Q: The target is an acetyltransferase (GNAT) family protein from Marinilabiliaceae.

Target sequence: MQDTEIEFIHCDFDDKEHQMAFFELLNEYMLHPMGCGEPFPEDKKDKLLEELGNHPSAFVLFVKQKEEFAGMATCFINYSTFKAAYFINIHDFVITKKHQNRGLGKALLNEITAIAKEEGCCKVNLEVRDDNNKAMALYSKTGFGECEPPMKFWELKL

Starting minibinder: ERFRRRYRFDEDLLERRLERLEDGGANHFLFRIFLWMYRRSDGGSDYDYYRRRYRRILRRQRRRRR

A: Every structure and outcome here is a computed prediction of the interface, not a laboratory measurement.

Q: M37, in the binder's second helix, rests against target H10. Is M37→F predicted to bind worse than the starting design, our first reference?

A: No, it is predicted to bind better and becomes the reference. F37 keeps H10 and also reaches target L61 and I115. The broad ring probably fills this hydrophobic patch more fully than methionine.

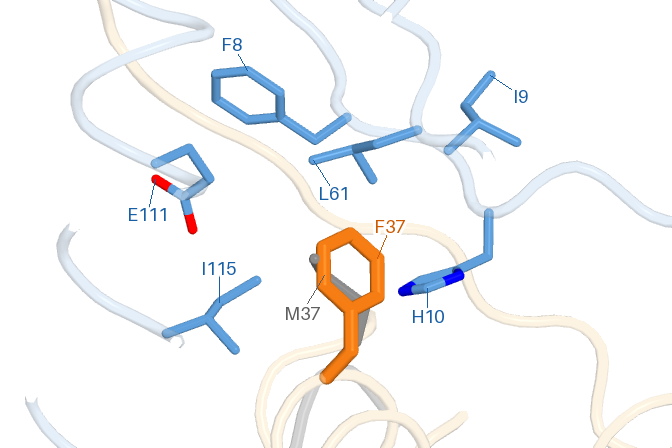
M37→F near target H10, L61 and I115, with the old side chain gray, the new one orange and target residues blue. These views use one predicted model apiece and draw its polar contacts as dashes; a bond that most other predictions lack is treated as absent in the text.

Q: Binder L13 touches target D12, while W36 lies against target I115, E118 and E119, hydrogen bonding to E118. Does L13→A + W36→R lose or gain predicted affinity?

A: It gains, and both substitutions carry forward. A13 still touches D12, R36 forms salt bridges with E118 and E119, and binder R40 picks up target E111. Positive charge plausibly suits this acidic helix, though neither substitution can be credited alone.

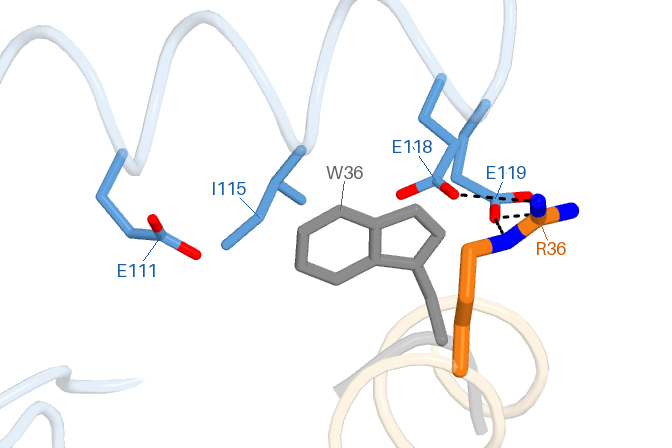
W36→R beside target E111, I115, E118 and E119.

Q: F9, in the loop after the binder's strand, contacts target H10. Which direction does predicted binding move with F9→I?

A: It stays about level, so the reference keeps F9. Isoleucine also touches H10, suggesting that this contact does not require a ring.

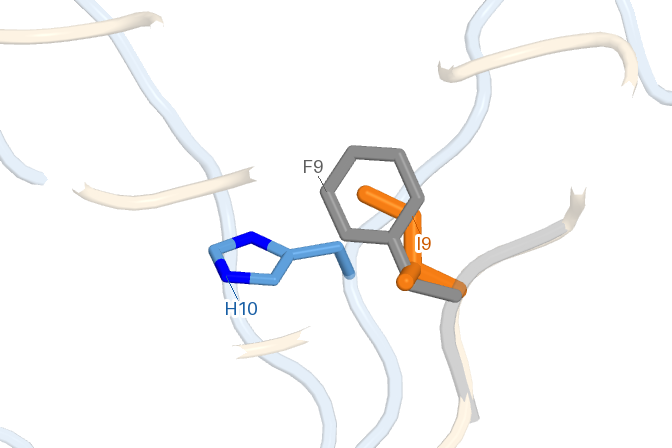
F9→I beside target H10.

Q: Between the binder's helices, G25 has no steady partner and N27 hydrogen bonds to target S57. Which is predicted to bind more strongly, G25→L + N27→M or the reference?

A: The reference, by far. The variant has no reliably modelled placement on the target. Methionine cannot replace asparagine's side-chain hydrogen bond, and the turn may need glycine's flexibility; either could be responsible.

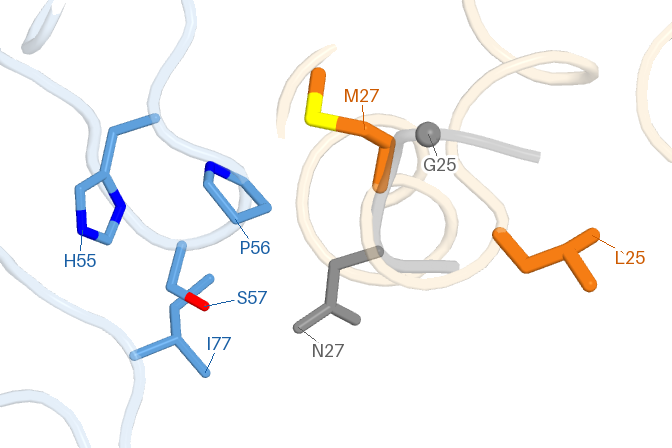
G25→L + N27→M near target H55, P56, S57 and I77.

Q: R40, in the binder's second helix, forms salt bridges with target E111 and E118. Is R40→L expected to bind worse?

A: Yes, much worse, so R40 stays. Leucine finds no lasting contact. Binder R36 shifts to E111 but gives up target E119, so this acidic surface appears to need more positive charge than the remaining arginines supply.

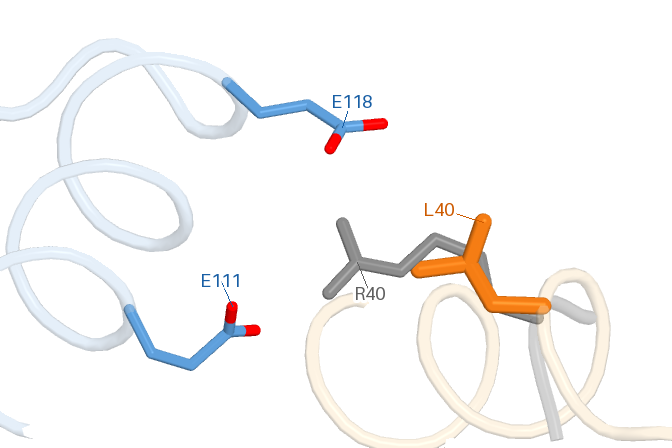
R40→L near target E111 and E118.

Q: Binder R2 grazes target T4, and F9 sits against target H10. Does R2→W + F9→T lose or gain predicted affinity?

A: It loses affinity and is set aside. W2 still only grazes T4, T9 loses H10, and binder R8 loses its backbone hydrogen bond to H10. Threonine may be too small or polar here, though W2 could contribute.

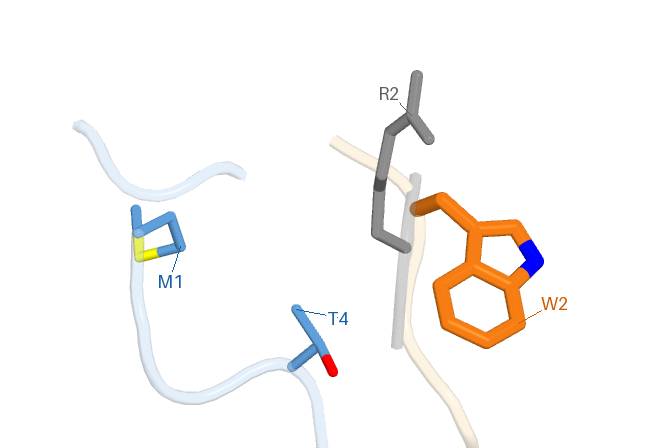
R2→W near target M1 and T4.

Q: R17, in the binder's first helix, brushes target H10, G53, H55 and A58. Where does predicted binding go with R17→I?

A: Downward, so the reference stands. I17 has no steady partner, and binder R20 rearranges its hydrogen bonds. Losing such faint contacts hardly explains the drop; isoleucine, branched close to the backbone, may suit the helix poorly.

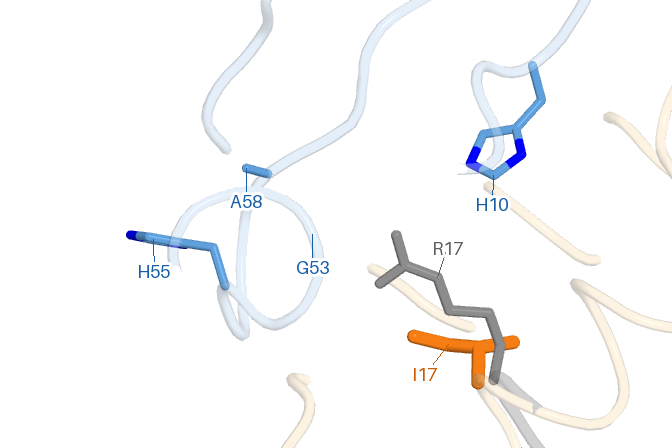
R17→I near target H10, G53, H55 and A58.

Q: F3, on the binder's strand, nestles among target T4, I6, G103, L104 and A107, and F9 touches target H10. How does F3→E + F9→Y rank against the reference?

A: The reference is predicted to be far stronger, and the variant has no dependable binding position. Putting a charge into F3's largely nonpolar pocket is the likelier cause, but Y9's part cannot be separated.

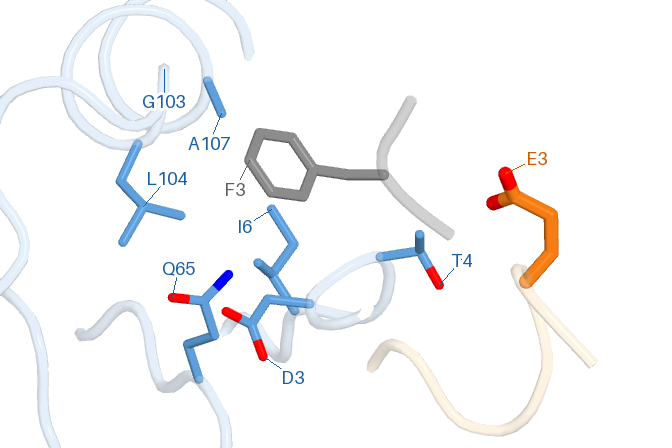
F3→E near target T4, I6, G103, L104 and A107, with the variant laid onto the earlier design's pose.

Q: Binder Y7 leans on target F8 and E111, hydrogen bonding to the latter, while A13 touches target D12. Is Y7→W + A13→P predicted to bind worse?

A: Yes, far worse, with no trustworthy arrangement of the complex. Proline lacks the backbone NH used in helical hydrogen bonding and may distort the first helix. The bulkier W7 could also matter.

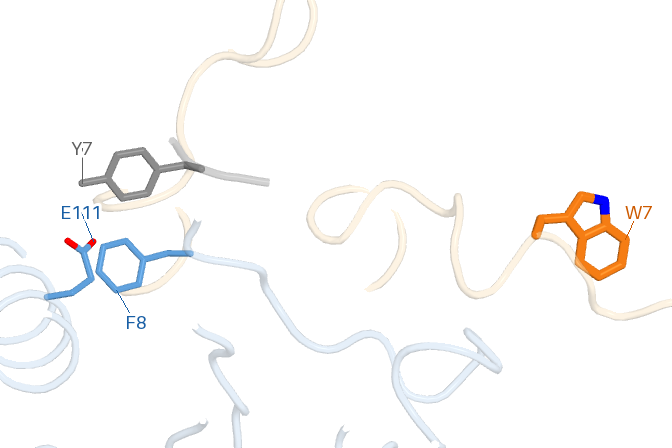
Y7→W near target F8 and E111, with the variant overlaid on the earlier design's pose.

Q: Binder R17 makes only glancing contacts around target H55, while F29, in the second helix, meets target I77, Y86, E119 and C121. Does R17→A + F29→I lose or gain predicted affinity?

A: It gains and becomes the reference. A17 has no steady contact, I29 keeps all of those partners except C121, and binder R32 gains a salt bridge with E119. Alanine favors helices, and isoleucine may fit this patch more comfortably, but their shares are unknown.

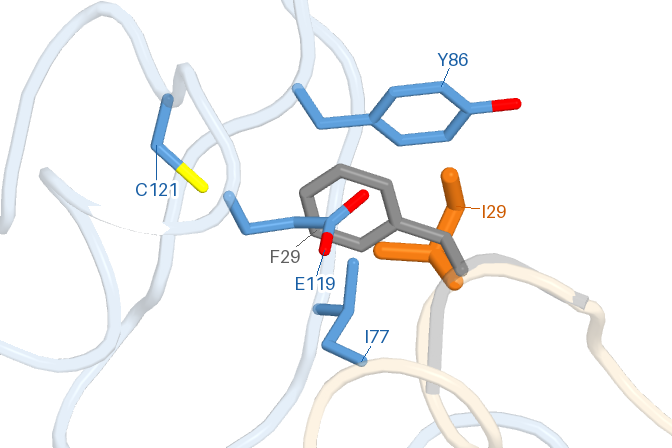
F29→I near target I77, Y86, E119 and C121.

Q: Binder R2 skims target T4, and R20, in the first helix, lightly touches target G53 and N54. Which way does predicted binding move with R2→G + R20→E?

A: Sharply downward, so both arginines stay. G2 still skims T4, E20 has no steady partner, and binder A13 loses target D12. These small changes do not explain so large a drop. Making the binder less positive may hurt against an acidic target.

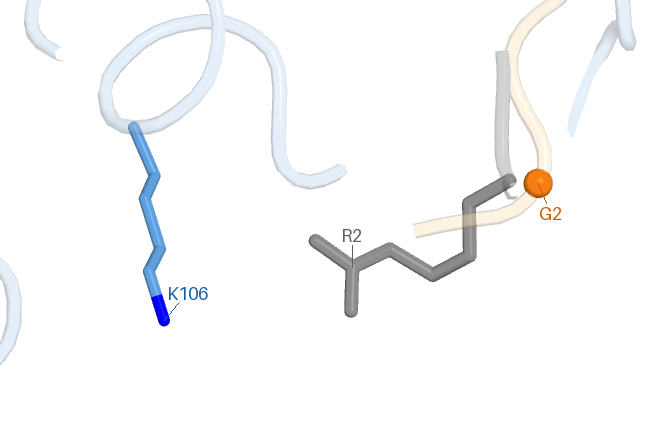
R2→G near target K106.

Q: Binder R4 pairs its backbone with target T4 and I6 and forms a salt bridge with E5. Binder R16 bridges to target D12 and D14. Which ranks higher, R4→Q + R16→F or the reference?

A: The reference has the stronger predicted binding. Q4 preserves the backbone pairing but loses E5, while F16 leaves both aspartates and just brushes target N54. The lost charge pairs probably matter, though which matters most is unclear.

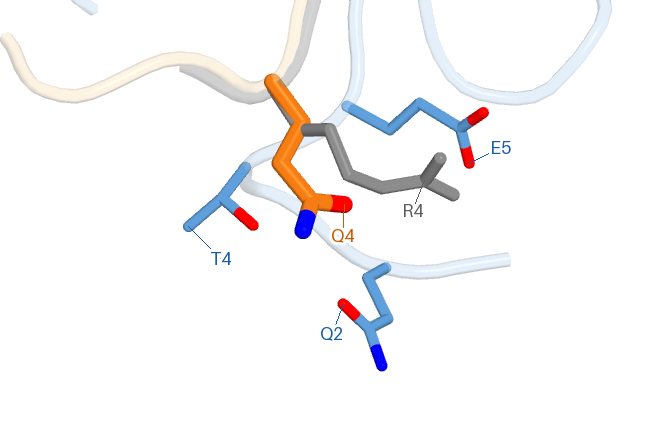
R4→Q near target Q2, T4 and E5.

Q: Binder F3 occupies the pocket by target I6 and L104, and F37 now rests on target F8, I9 and L61. Is F3→W + F37→L expected to bind worse?

A: Yes, it is, and both phenylalanines stay. W3 keeps the same partners, whereas L37 only grazes target L61, E111 and I115. That suggests leucine underfills the site, although W3 may carry its own cost.

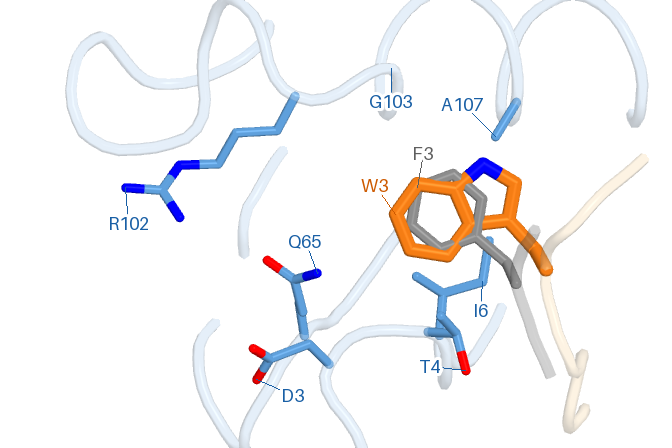
F3→W near target T4, I6, G103 and A107.

Q: Binder R8 lies along target E7 and I9, with a salt bridge to E7 and backbone bonds to F8 and H10. F3 fills its pocket beside target L104. Does F3→E + R8→W lose or gain predicted affinity?

A: It loses heavily, and no convincing complex emerges. Both designs containing E3 behave this way, which casts suspicion on that charge without isolating it. Tryptophan also cannot replace R8's salt bridge.

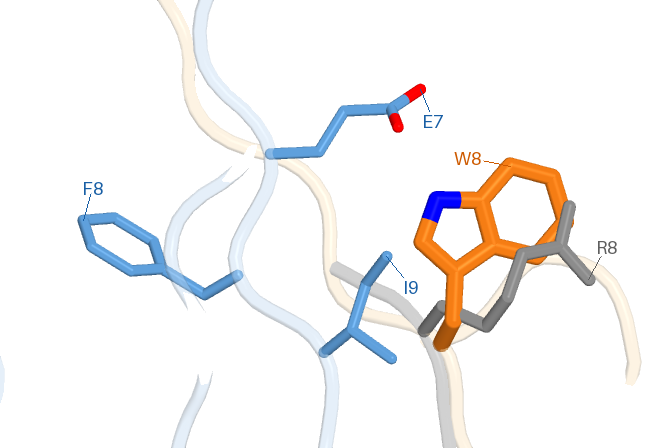
R8→W near target E7, F8 and I9.

Q: L30, in the binder's second helix, tucks against target S57, A58, F59 and I77. Which direction does predicted binding take with L30→F?

A: Steeply downward, so L30 stays. The variant cannot be placed on the target with confidence. Both residues are hydrophobic, so shape is the likely problem: the rigid ring may be too large for this recess.

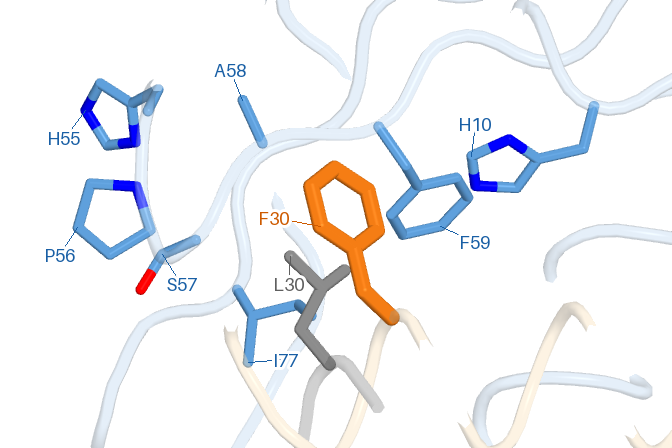
L30→F near target S57, A58, F59 and I77.

Q: Binder R6 forms salt bridges with target E5 and E7 and backbone bonds with I6 and F8. Binder D10 sits near the like-charged target D12. How does R6→K + D10→L rank?

A: The reference is predicted to bind far more strongly, and the variant's position is uncertain. Keeping one charge and removing a repulsion sounds harmless, so the contacts offer little explanation. Lysine may span the glutamates less well, or D10 may stabilize the start of the first helix.

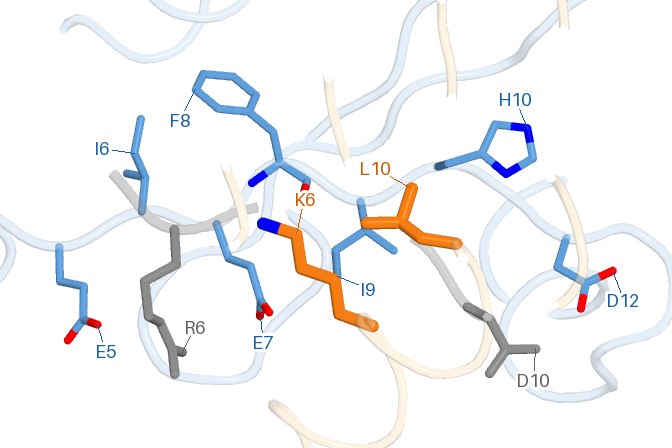
R6→K + D10→L near target E5, E7 and D12, with the variant laid onto the earlier design's pose.

Q: Binder F3 contacts target T4, I6, G103, L104 and A107, while Y7 meets target F8 and E111. Is F3→Y + Y7→W predicted to bind worse?

A: Yes, so the reference is unchanged. Y3 hydrogen bonds to the backbone of target R102 but loses G103 and A107. W7 keeps its partners and adds target L61 and I115. Added contacts are no guarantee; perhaps the hydroxyl unseats the ring at position 3, or W7 crowds its neighbors.

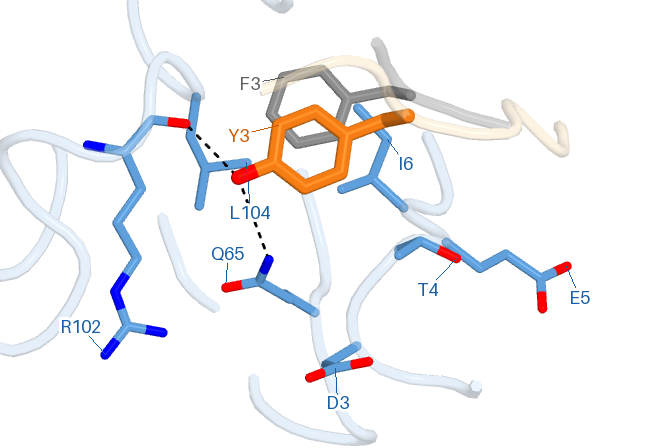
F3→Y near target T4, I6, R102 and L104.

Q: R32, in the binder's second helix, has a salt bridge with target E119. Does R32→Q lose or gain predicted affinity?

A: Neither, so the reference keeps R32. Glutamine hydrogen bonds to E119, and binder R36 moves closer against that glutamate. A neutral polar partner appears sufficient here.

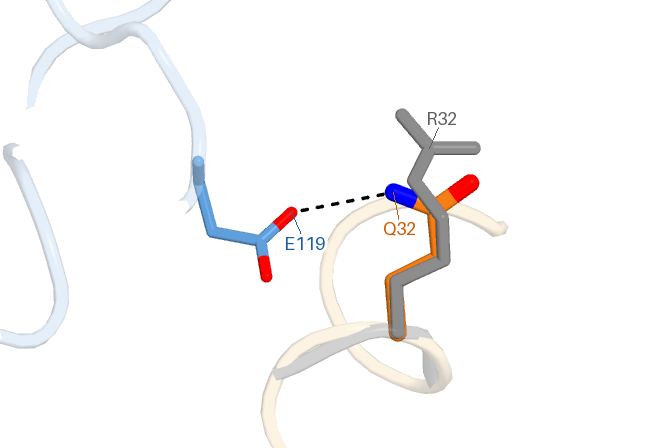
R32→Q beside target E119.

Q: A26, in the loop between the binder's helices, has no steady target contact. Which way does predicted binding move with A26→L?

A: Upward, and L26 is kept. It settles against target P56, while binder R20 gains backbone hydrogen bonds to target N54 and H55. Covering the nonpolar proline ring probably helps seat this part of the binder.

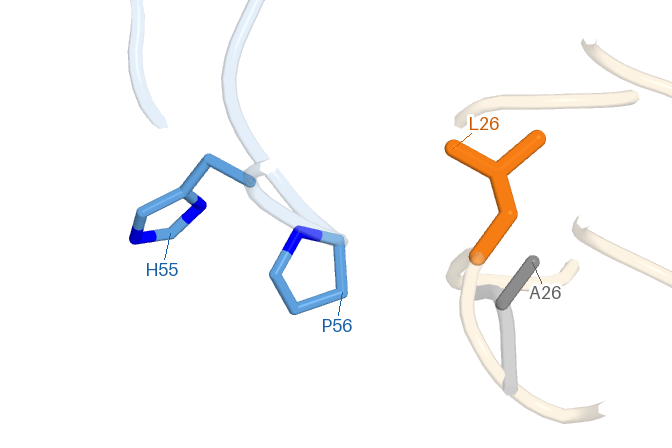
A26→L near target H55 and P56.

Q: Which design is best overall?

A: That last one, combining L13→A + R17→A + A26→L + F29→I + W36→R + M37→F. It has a confidently modelled interface and far better predicted binding than the start.

Final sequence: ERFRRRYRFDEDALERALERLEDGGLNHILFRIFLRFYRRSDGGSDYDYYRRRYRRILRRQRRRRR

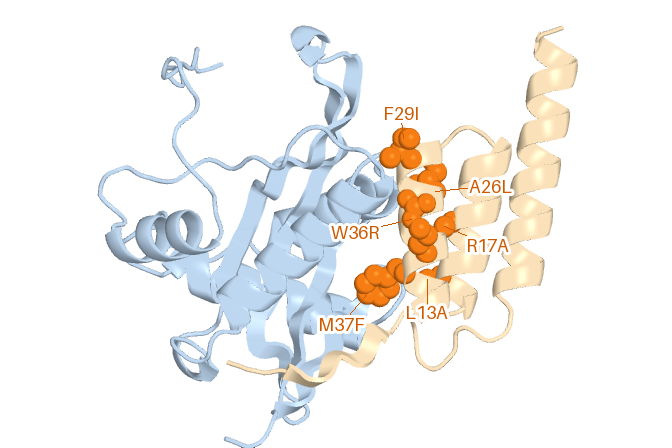
The final complex, with the target pale blue, the binder pale orange and side chains that differ from the start as orange spheres.

Q: What does this target want from a binder?

A: The predictions favor a strand whose R4, R6 and R8 pair backbone to backbone along target T4 to H10, with arginines facing target E5 and E7. Binder F3 occupies the pocket by target I6, L104 and A107, and Y7 hydrogen bonds to target E111.

They also favor hydrophobic side chains of the right size: binder L26 on target P56, I29 by I77 and Y86, L30 by F59, and F37 by L61. Binder I33 and F34 complete this face, though neither is varied.

Around it, positive charge is preferred: binder R16 for target D12 and D14, R36 for E118 and E119, and especially R40 for E111. Binder position 9 tolerates isoleucine, and position 32 glutamine.

The clearest things to avoid, each predicted from a single substitution, are phenylalanine at binder position 30, leucine at 40 and isoleucine at 17. Paired substitutions also warn, less certainly, against glutamate at 3 or 20, proline at 13, and replacing G25 with N27 or R6 with D10 as pairs.